# Varying a minibinder against a DUF1844 domain-containing protein

The target is a DUF1844 domain-containing protein from Actinomycetota.

Target sequence: MAEGAVPTEQELLESLDRIGVADVLVQALATTASIGFRRVSADTRDLPQVRLAIEALRALEPVLRESGADEAVVRDLEQARMNLQLAYAKAVTEHEQQPSDDGV

Starting binder sequence: DEELLAELLARELIFGEPFSEEEEEFAERFLRKHGSDFLPLILKWIRSEDEIVRELGRFLARAALRSSRFREDPKEVIELVKALEEAQ

This is the structural model for those sequences.
């Protein structure tokens, strides 16, 4: 029996029972913020992705706060979002935003 | 009109959405860093075609109006209040 190679459905379900939804959201939002900061940079710029990151953080920060997530974590995410908004505003207003290239 | 401007200022100070502790700290840091030069930047952002940029501009304008340091300059108060009125 190859027990160590493939977990059973029961083992997968027990693994999910140990994971909180708030923990998953925190990790996803931290990654979202990191992607936003990468995409606001001139070298890898993709302002629609930055906008999406800002909107996601904004929408889900209250959900995390109501869930009883660690206040320090929520505070860090809020600070990241505001810094990302500042970087976004500078990128949009310091350089005229160009429409997508014709080859969209 | 001075009466209209006073009413608009009261609305923004009293009835605006409350700031979180992080929002207060961020706004204070921004205003301290930019000194007297922040007004042109905020006005540029309030007038942006980009909704996220406008939201940031309106947030910083409200923060400036709540600041005791900023309220000492009535010309800047009037200009910010007019911009917020136009941005509705």

All structures and effects on binding described here were computed, and none was measured experimentally.

## 1. L41I/I52M

The first variant, L41I/I52M, was predicted to strengthen binding and became the parent. In binder helix 4, I52 had rested against target R51, I54, Q85 and Y88, and the more flexible methionine kept all but Q85. Position 41 made no lasting target contact with either side chain. Elsewhere, binder W45 reached target K90 and binder S48 gained a hydrogen bond to target E96. The benefit may therefore have been indirect, and neither replacement can be credited alone.

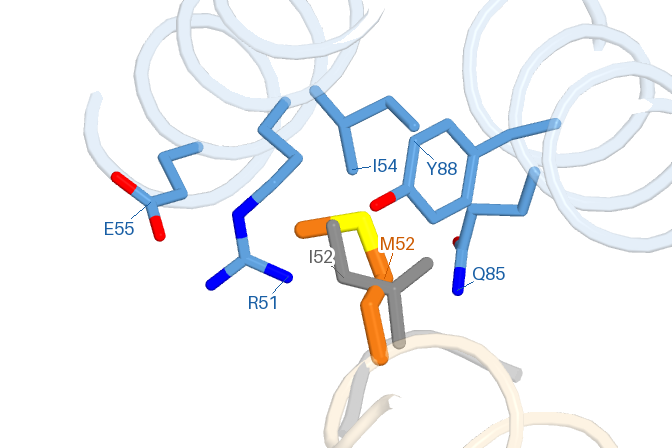
I52M beside target R51, I54, E55, Q85 and Y88, with the old side chain gray, the new one orange and target residues blue. In every panel, a dashed line is a polar contact in that particular model; the text counts only contacts that most of the models share.

## 2. E23H/W45Y/M52R/L56G

E23H/W45Y/M52R/L56G was predicted to weaken binding greatly and was discarded. The variant could not be placed reliably on the target, so only the parent's contacts offer clues. There, W45 lay across target L86, A89, K90 and T93, while L56 met target Q85 and L86. Shrinking one side chain and removing the other probably cost hydrophobic packing, and glycine may also have loosened helix 4.

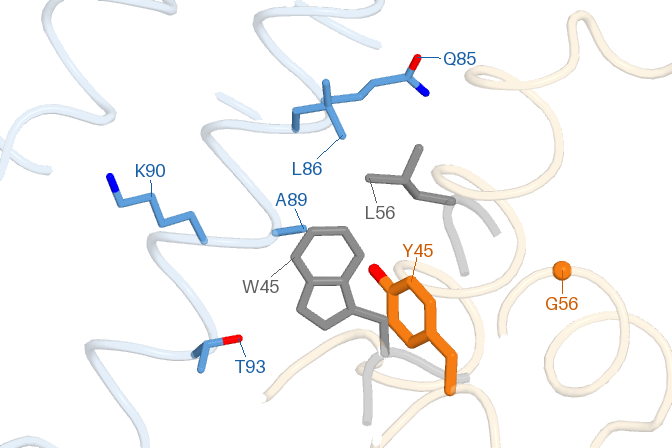
W45Y and L56G with target Q85, L86, A89, K90 and T93.

## 3. E23R/E25D/D50P/V53I

With E23R/E25D/D50P/V53I, predicted binding was much weaker, and the parent stayed. No dependable model of the complex emerged. The parent's loop residue D50 had hydrogen-bonded to target Y88, which a proline side chain cannot do. Binder V53 had fitted against target Y88, A89 and V92, where the larger isoleucine might have been crowded.

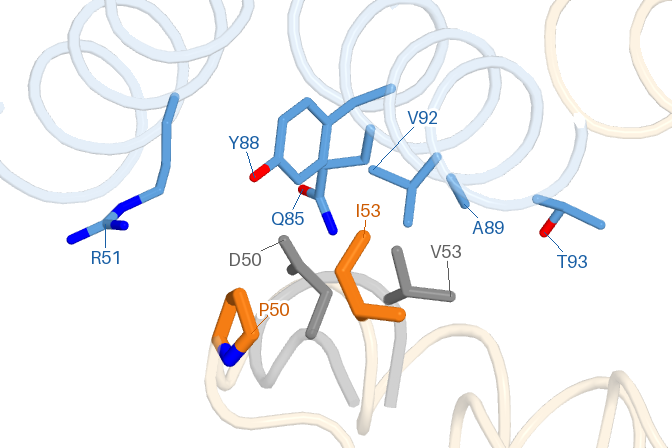
V53I and D50P near target R51, Y88, A89 and V92.

## 4. R29S/S48R

The pair R29S/S48R was predicted to weaken binding and was not kept. Binder S48 had hydrogen-bonded to target E96, and arginine instead lay against that glutamate and formed a salt bridge. Binder R29 had only grazed target N83, while serine made no persistent contact. These contacts do not explain the decline, but they show that a new salt bridge does not guarantee improvement.

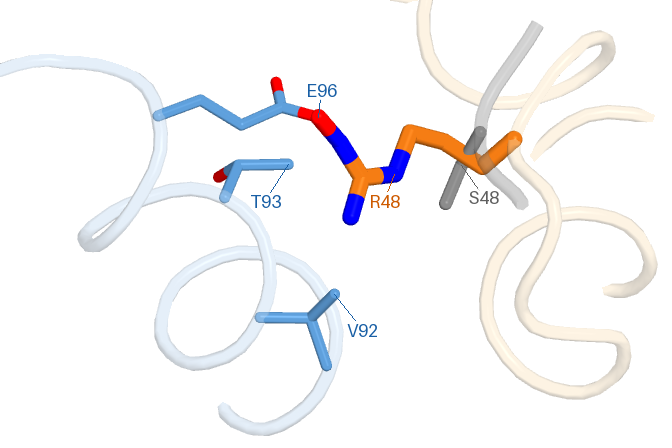
S48R with target V92, T93 and E96.

## 5. E23T/F30M/M52E

For E23T/F30M/M52E, the prediction was a large weakening of binding, leaving the parent unchanged. The variant's position on the target was uncertain. In the parent, F30 touched target L86 and M52 lay against target R51, I54 and Y88. Glutamate may have been a poor partner for the nonpolar parts of that second patch, although the other replacements could have contributed.

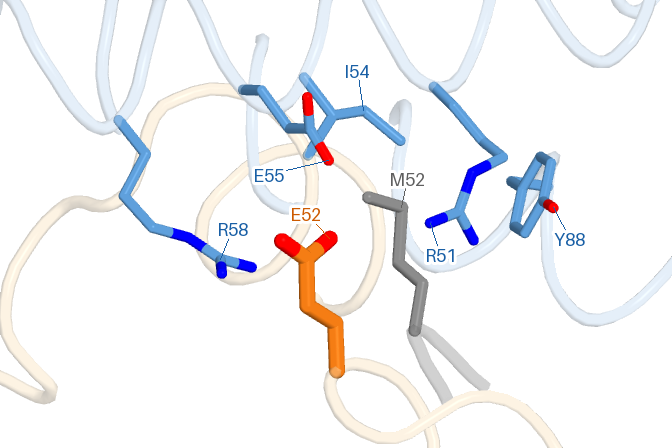
M52E, with the variant superimposed on the parent's pose, near target R51, I54, E55, R58 and Y88.

## 6. F15A/E25R/L60Y

F15A/E25R/L60Y was predicted to strengthen binding, and all three replacements were carried forward. Binder L60 in helix 4 had made no lasting target contact, whereas the longer tyrosine reached target L86. In helix 2, binder E23 gained a salt bridge to target R81 and contact with M82, and binder F26 reached target N83. Position 15 remained off the interface, and the new R25 sat near the like-charged target R75. The added packing and salt bridge plausibly outweighed that repulsion.

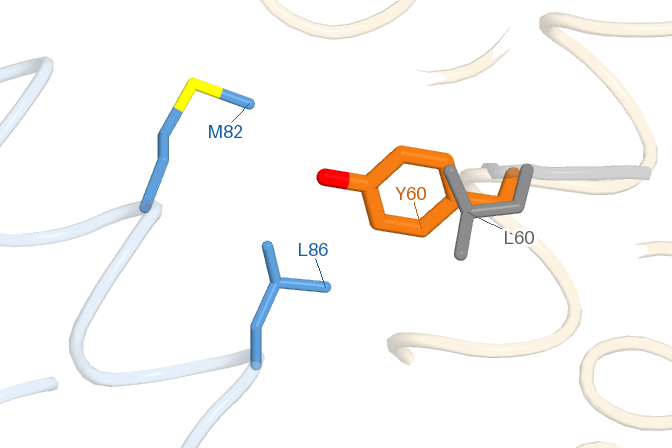
L60Y beside target M82 and L86.

## 7. M52R/L56G/E76R

Introducing M52R/L56G/E76R sharply weakened predicted binding, so the parent was retained. No trustworthy bound arrangement was found. Binder E76 had been outside the interface, and the other two replacements were shared with variant 2, which fared similarly. Arginine at position 52 may have been repelled by target R51, while glycine at 56 left no side chain to cover target Q85 and L86.

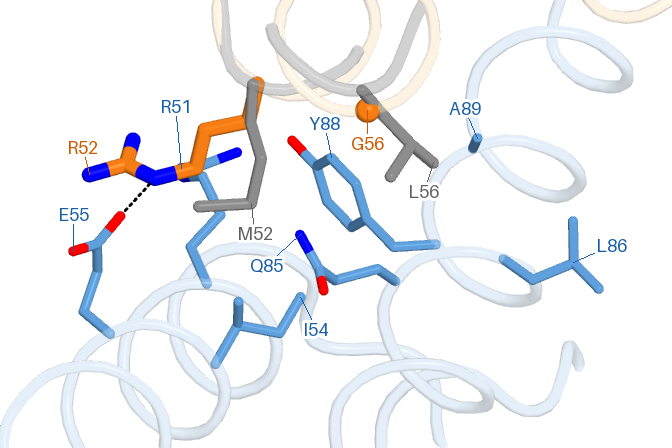
M52R and L56G among target R51, I54, E55, Q85, L86 and Y88.

## 8. E22M/F26M/M52L

Much weaker binding was predicted for E22M/F26M/M52L, which was set aside. Binder M22 still lay along target R75 and E78, and reached Q79, but lacked the glutamate's salt bridge to R75. Binder F26 had spanned target M82, N83 and L86, whereas methionine touched only M82. Leucine at 52 no longer met target E55, and binder E23 lost its salt bridge to target R81. Several losses probably added up.

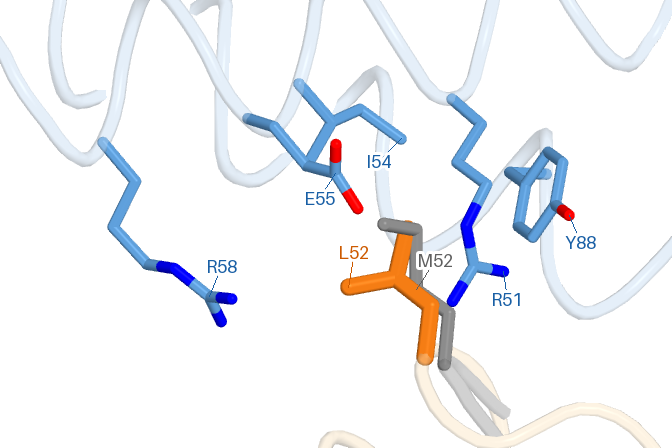
M52L with target R51, I54, E55, R58 and Y88.

## 9. S20T/F38Y/L56I/E79R

The variant S20T/F38Y/L56I/E79R was predicted to strengthen binding and took over as parent. Threonine at loop position 20 preserved the hydrogen bond to target E78. Isoleucine at 56 stayed against target Q85 but exchanged L86 for A89, and binder R25 no longer sat close to target R75. Binder positions 38 and 79 made no lasting target contact before or after. A better fit at 56 or reduced repulsion could explain the gain, but neither was isolated.

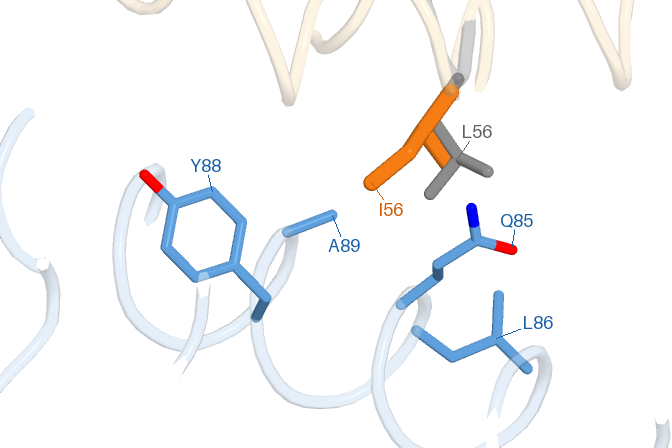
L56I beside target Q85, L86, Y88 and A89.

## 10. E22M/F26L

E22M/F26L weakened predicted binding and was dropped. The parent's E22 now hydrogen-bonded to target Q79, a bond that methionine lost while staying against target R75 and E78. Leucine at 26 touched target Q79 and M82 but gave up N83 and L86. Together with variant 8, this suggests that helix 2 benefited from glutamate at 22, a broad ring at 26, or both.

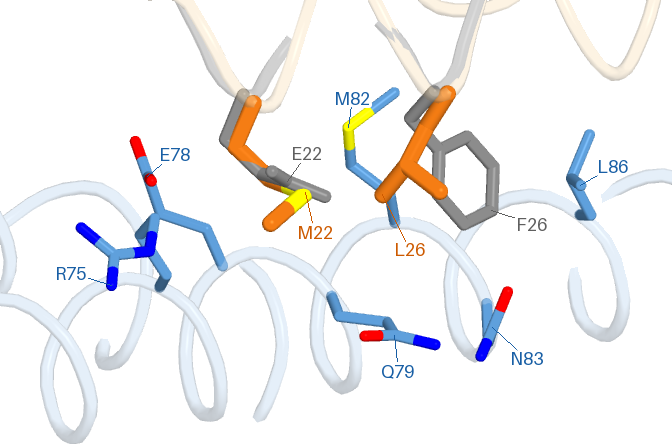
E22M and F26L with target R75, E78, Q79, M82, N83 and L86.

## 11. W45V/S48E

W45V/S48E was predicted to weaken binding severely, and the parent stood. In binder helix 3, W45 had covered target L86 and A89, but the small valine made no lasting contact. Glutamate at 48 touched target T93 and replaced the hydrogen bond to target E96 with a meeting of negative charges. Binder F30 also lost target L86, and binder E22 lost target Q79. Reduced packing and repulsion probably both mattered.

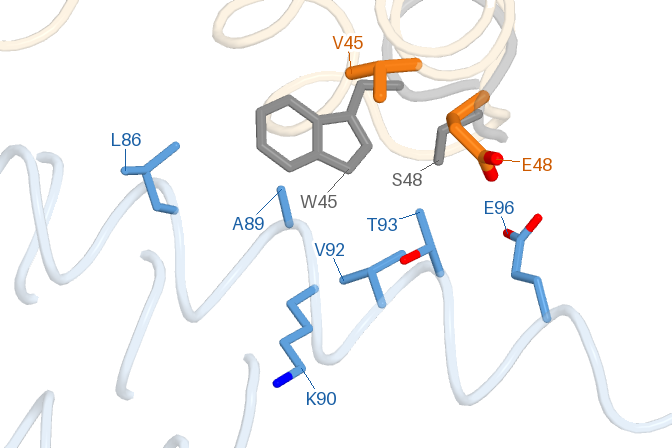
S48E and W45V near target L86, A89, T93 and E96.

## 12. R29L/E49N/Y60L

The prediction for R29L/E49N/Y60L was weaker binding, so it was not adopted. Asparagine at 49 kept the backbone hydrogen bond to target E96 and removed a like-charge pairing, which should have been favorable. However, leucine at 60 only brushed target L86, and binder F59 lost target M82. Position 29 gave up a marginal contact with target Q79. Thinner packing along helix 4 seems the likeliest cause.

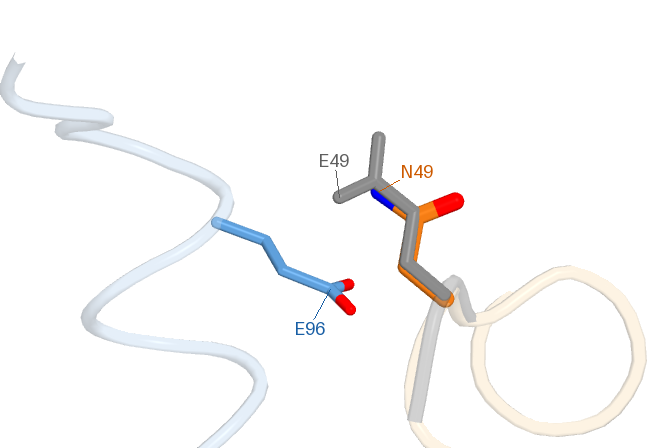
E49N beside target E96.

## 13. F26Y/D50F/I56V/Y60A

Combining F26Y/D50F/I56V/Y60A was predicted to weaken binding greatly, and the parent remained. The complex could not be modelled with confidence. Binder D50 had formed a salt bridge with target R51 and a hydrogen bond with Y88, both beyond a phenylalanine side chain. The smaller residues at 56 and 60 may also have uncovered target Q85, L86 and A89.

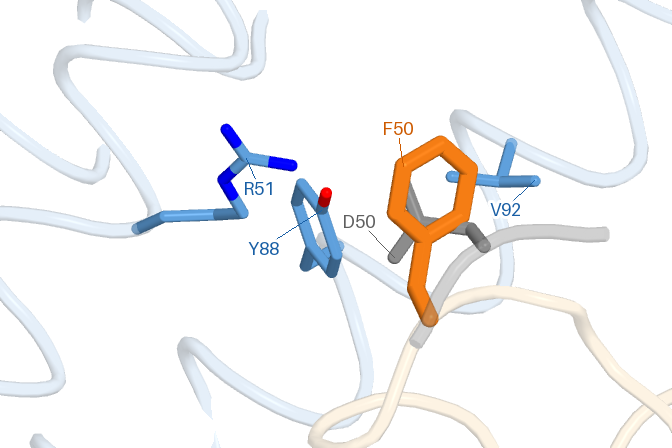
D50F with target R51, Y88 and V92.

## 14. E22Q/F59I

With E22Q/F59I, binding was predicted to weaken, and neither replacement was kept. Glutamine at 22 left target R75 and Q79 and hydrogen-bonded to E78 and R81. Binder E23 gained contacts, including a salt bridge to target R58, but binder T20 lost its bond to target E78. Binder F59 had rested on target M82, whereas isoleucine merely skimmed R58. The new polar contacts apparently did not compensate for the losses.

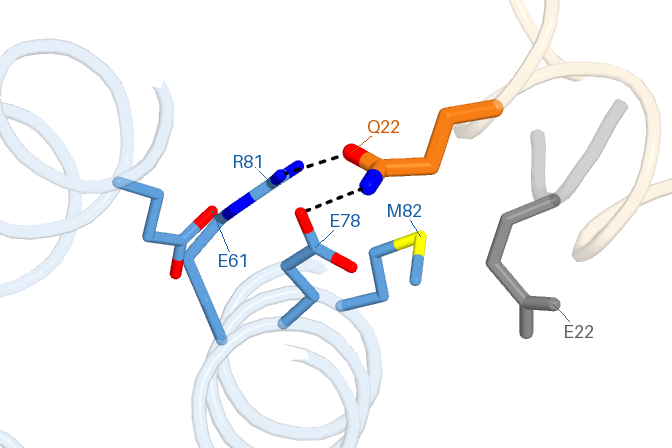
E22Q, with the parent superimposed on the new pose, near target E61, E78, R81 and M82.

## 15. E22R/F30V/W45F/S48R

E22R/F30V/W45F/S48R brought a steep fall in predicted binding strength and was discarded. Arginine at 22 formed a salt bridge with target E78, but approached the positive target R65 and lost the bond to Q79. Valine at 30 still touched target L86, while phenylalanine at 45 lay on target A89 and K90 without reaching L86. Arginine at 48 lost the hydrogen bond to target E96, and binder K44 left target T93. As in variant 11, losing the tryptophan and serine may have been costly.

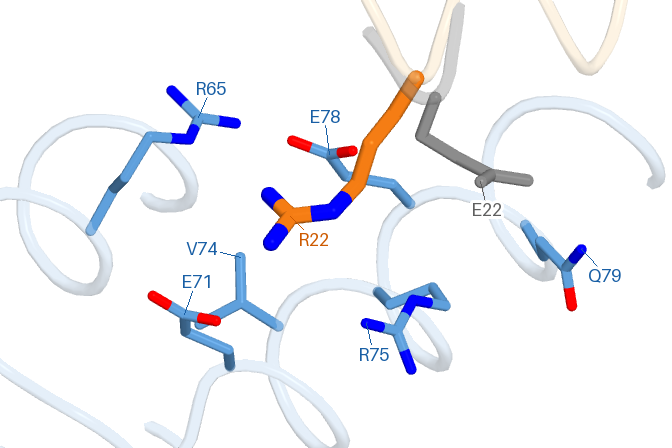
E22R among target R65, R75, E78 and Q79.

## 16. M52E/Y60L

M52E/Y60L was predicted to weaken binding greatly and did not replace the parent. Glutamate at 52 gained a salt bridge to target R58, but lost target I54 and sat near the negative E55. Leucine at 60 no longer held target L86, binder F59 lost target M82, and binder E49 lost its backbone bond to target E96. Variant 12 also carried Y60L and suffered less, suggesting that M52E added a penalty of its own.

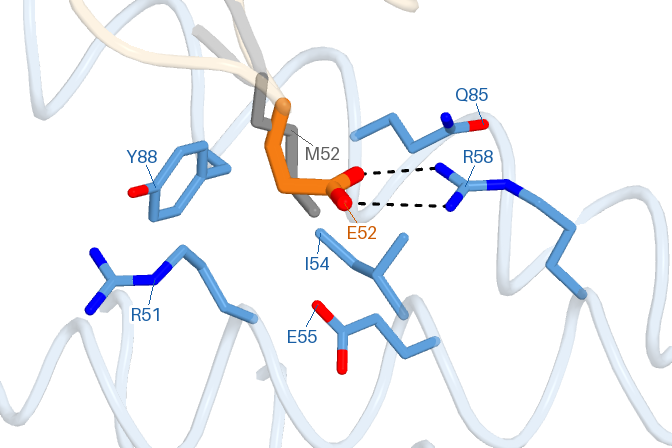
M52E with target R51, I54, E55, R58, Q85 and Y88.

## The resulting design and what the target favors

Variant 9 was the best overall, carrying F15A/S20T/E25R/F38Y/L41I/I52M/L56I/L60Y/E79R relative to the start. Its interface was modelled confidently, and its predicted binding was much stronger than the starting design's.

Final binder sequence: DEELLAELLARELIAGEPFTEEEERFAERFLRKHGSDYLPIILKWIRSEDEMVREIGRFYARAALRSSRFREDPKEVIRLVKALEEAQ

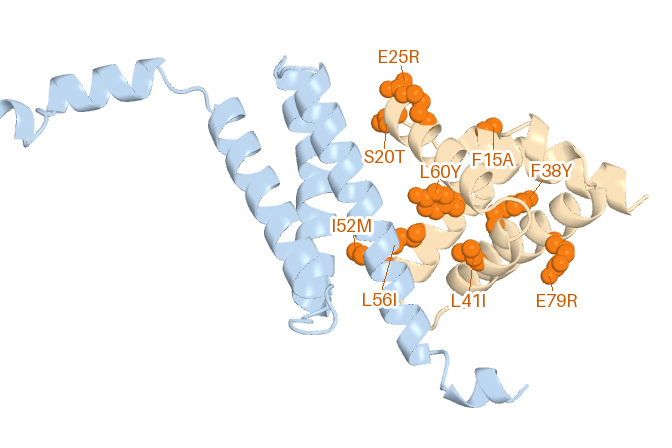
The final complex, with the target pale blue, the binder pale orange and side chains that differ from the start as orange spheres.

The predictions favored broad hydrophobic coverage of target M82, L86 and A89, supplied by binder F26, F30, W45, F59 and Y60 together with the branched I56. Around target I54, Y88 and V92, they favored the uncharged binder residues M52 and V53.

Polar binder residues bordered this core. Small hydroxyl side chains at 20 and 48 bonded to target E78 and E96, respectively. Among the binder's acidic residues, E22 met target Q79, E23 met R81, D50 met R51 and Y88, and E55 met R58.

Because replacements always came in groups, individual preferences remain inferences. With that caution, the predictions argued against charge at binder position 52, glycine at 56, long charged side chains at 48, removing the carboxylate at 22 or 50, and shrinking the aromatic residues, even when the same variant gained a salt bridge.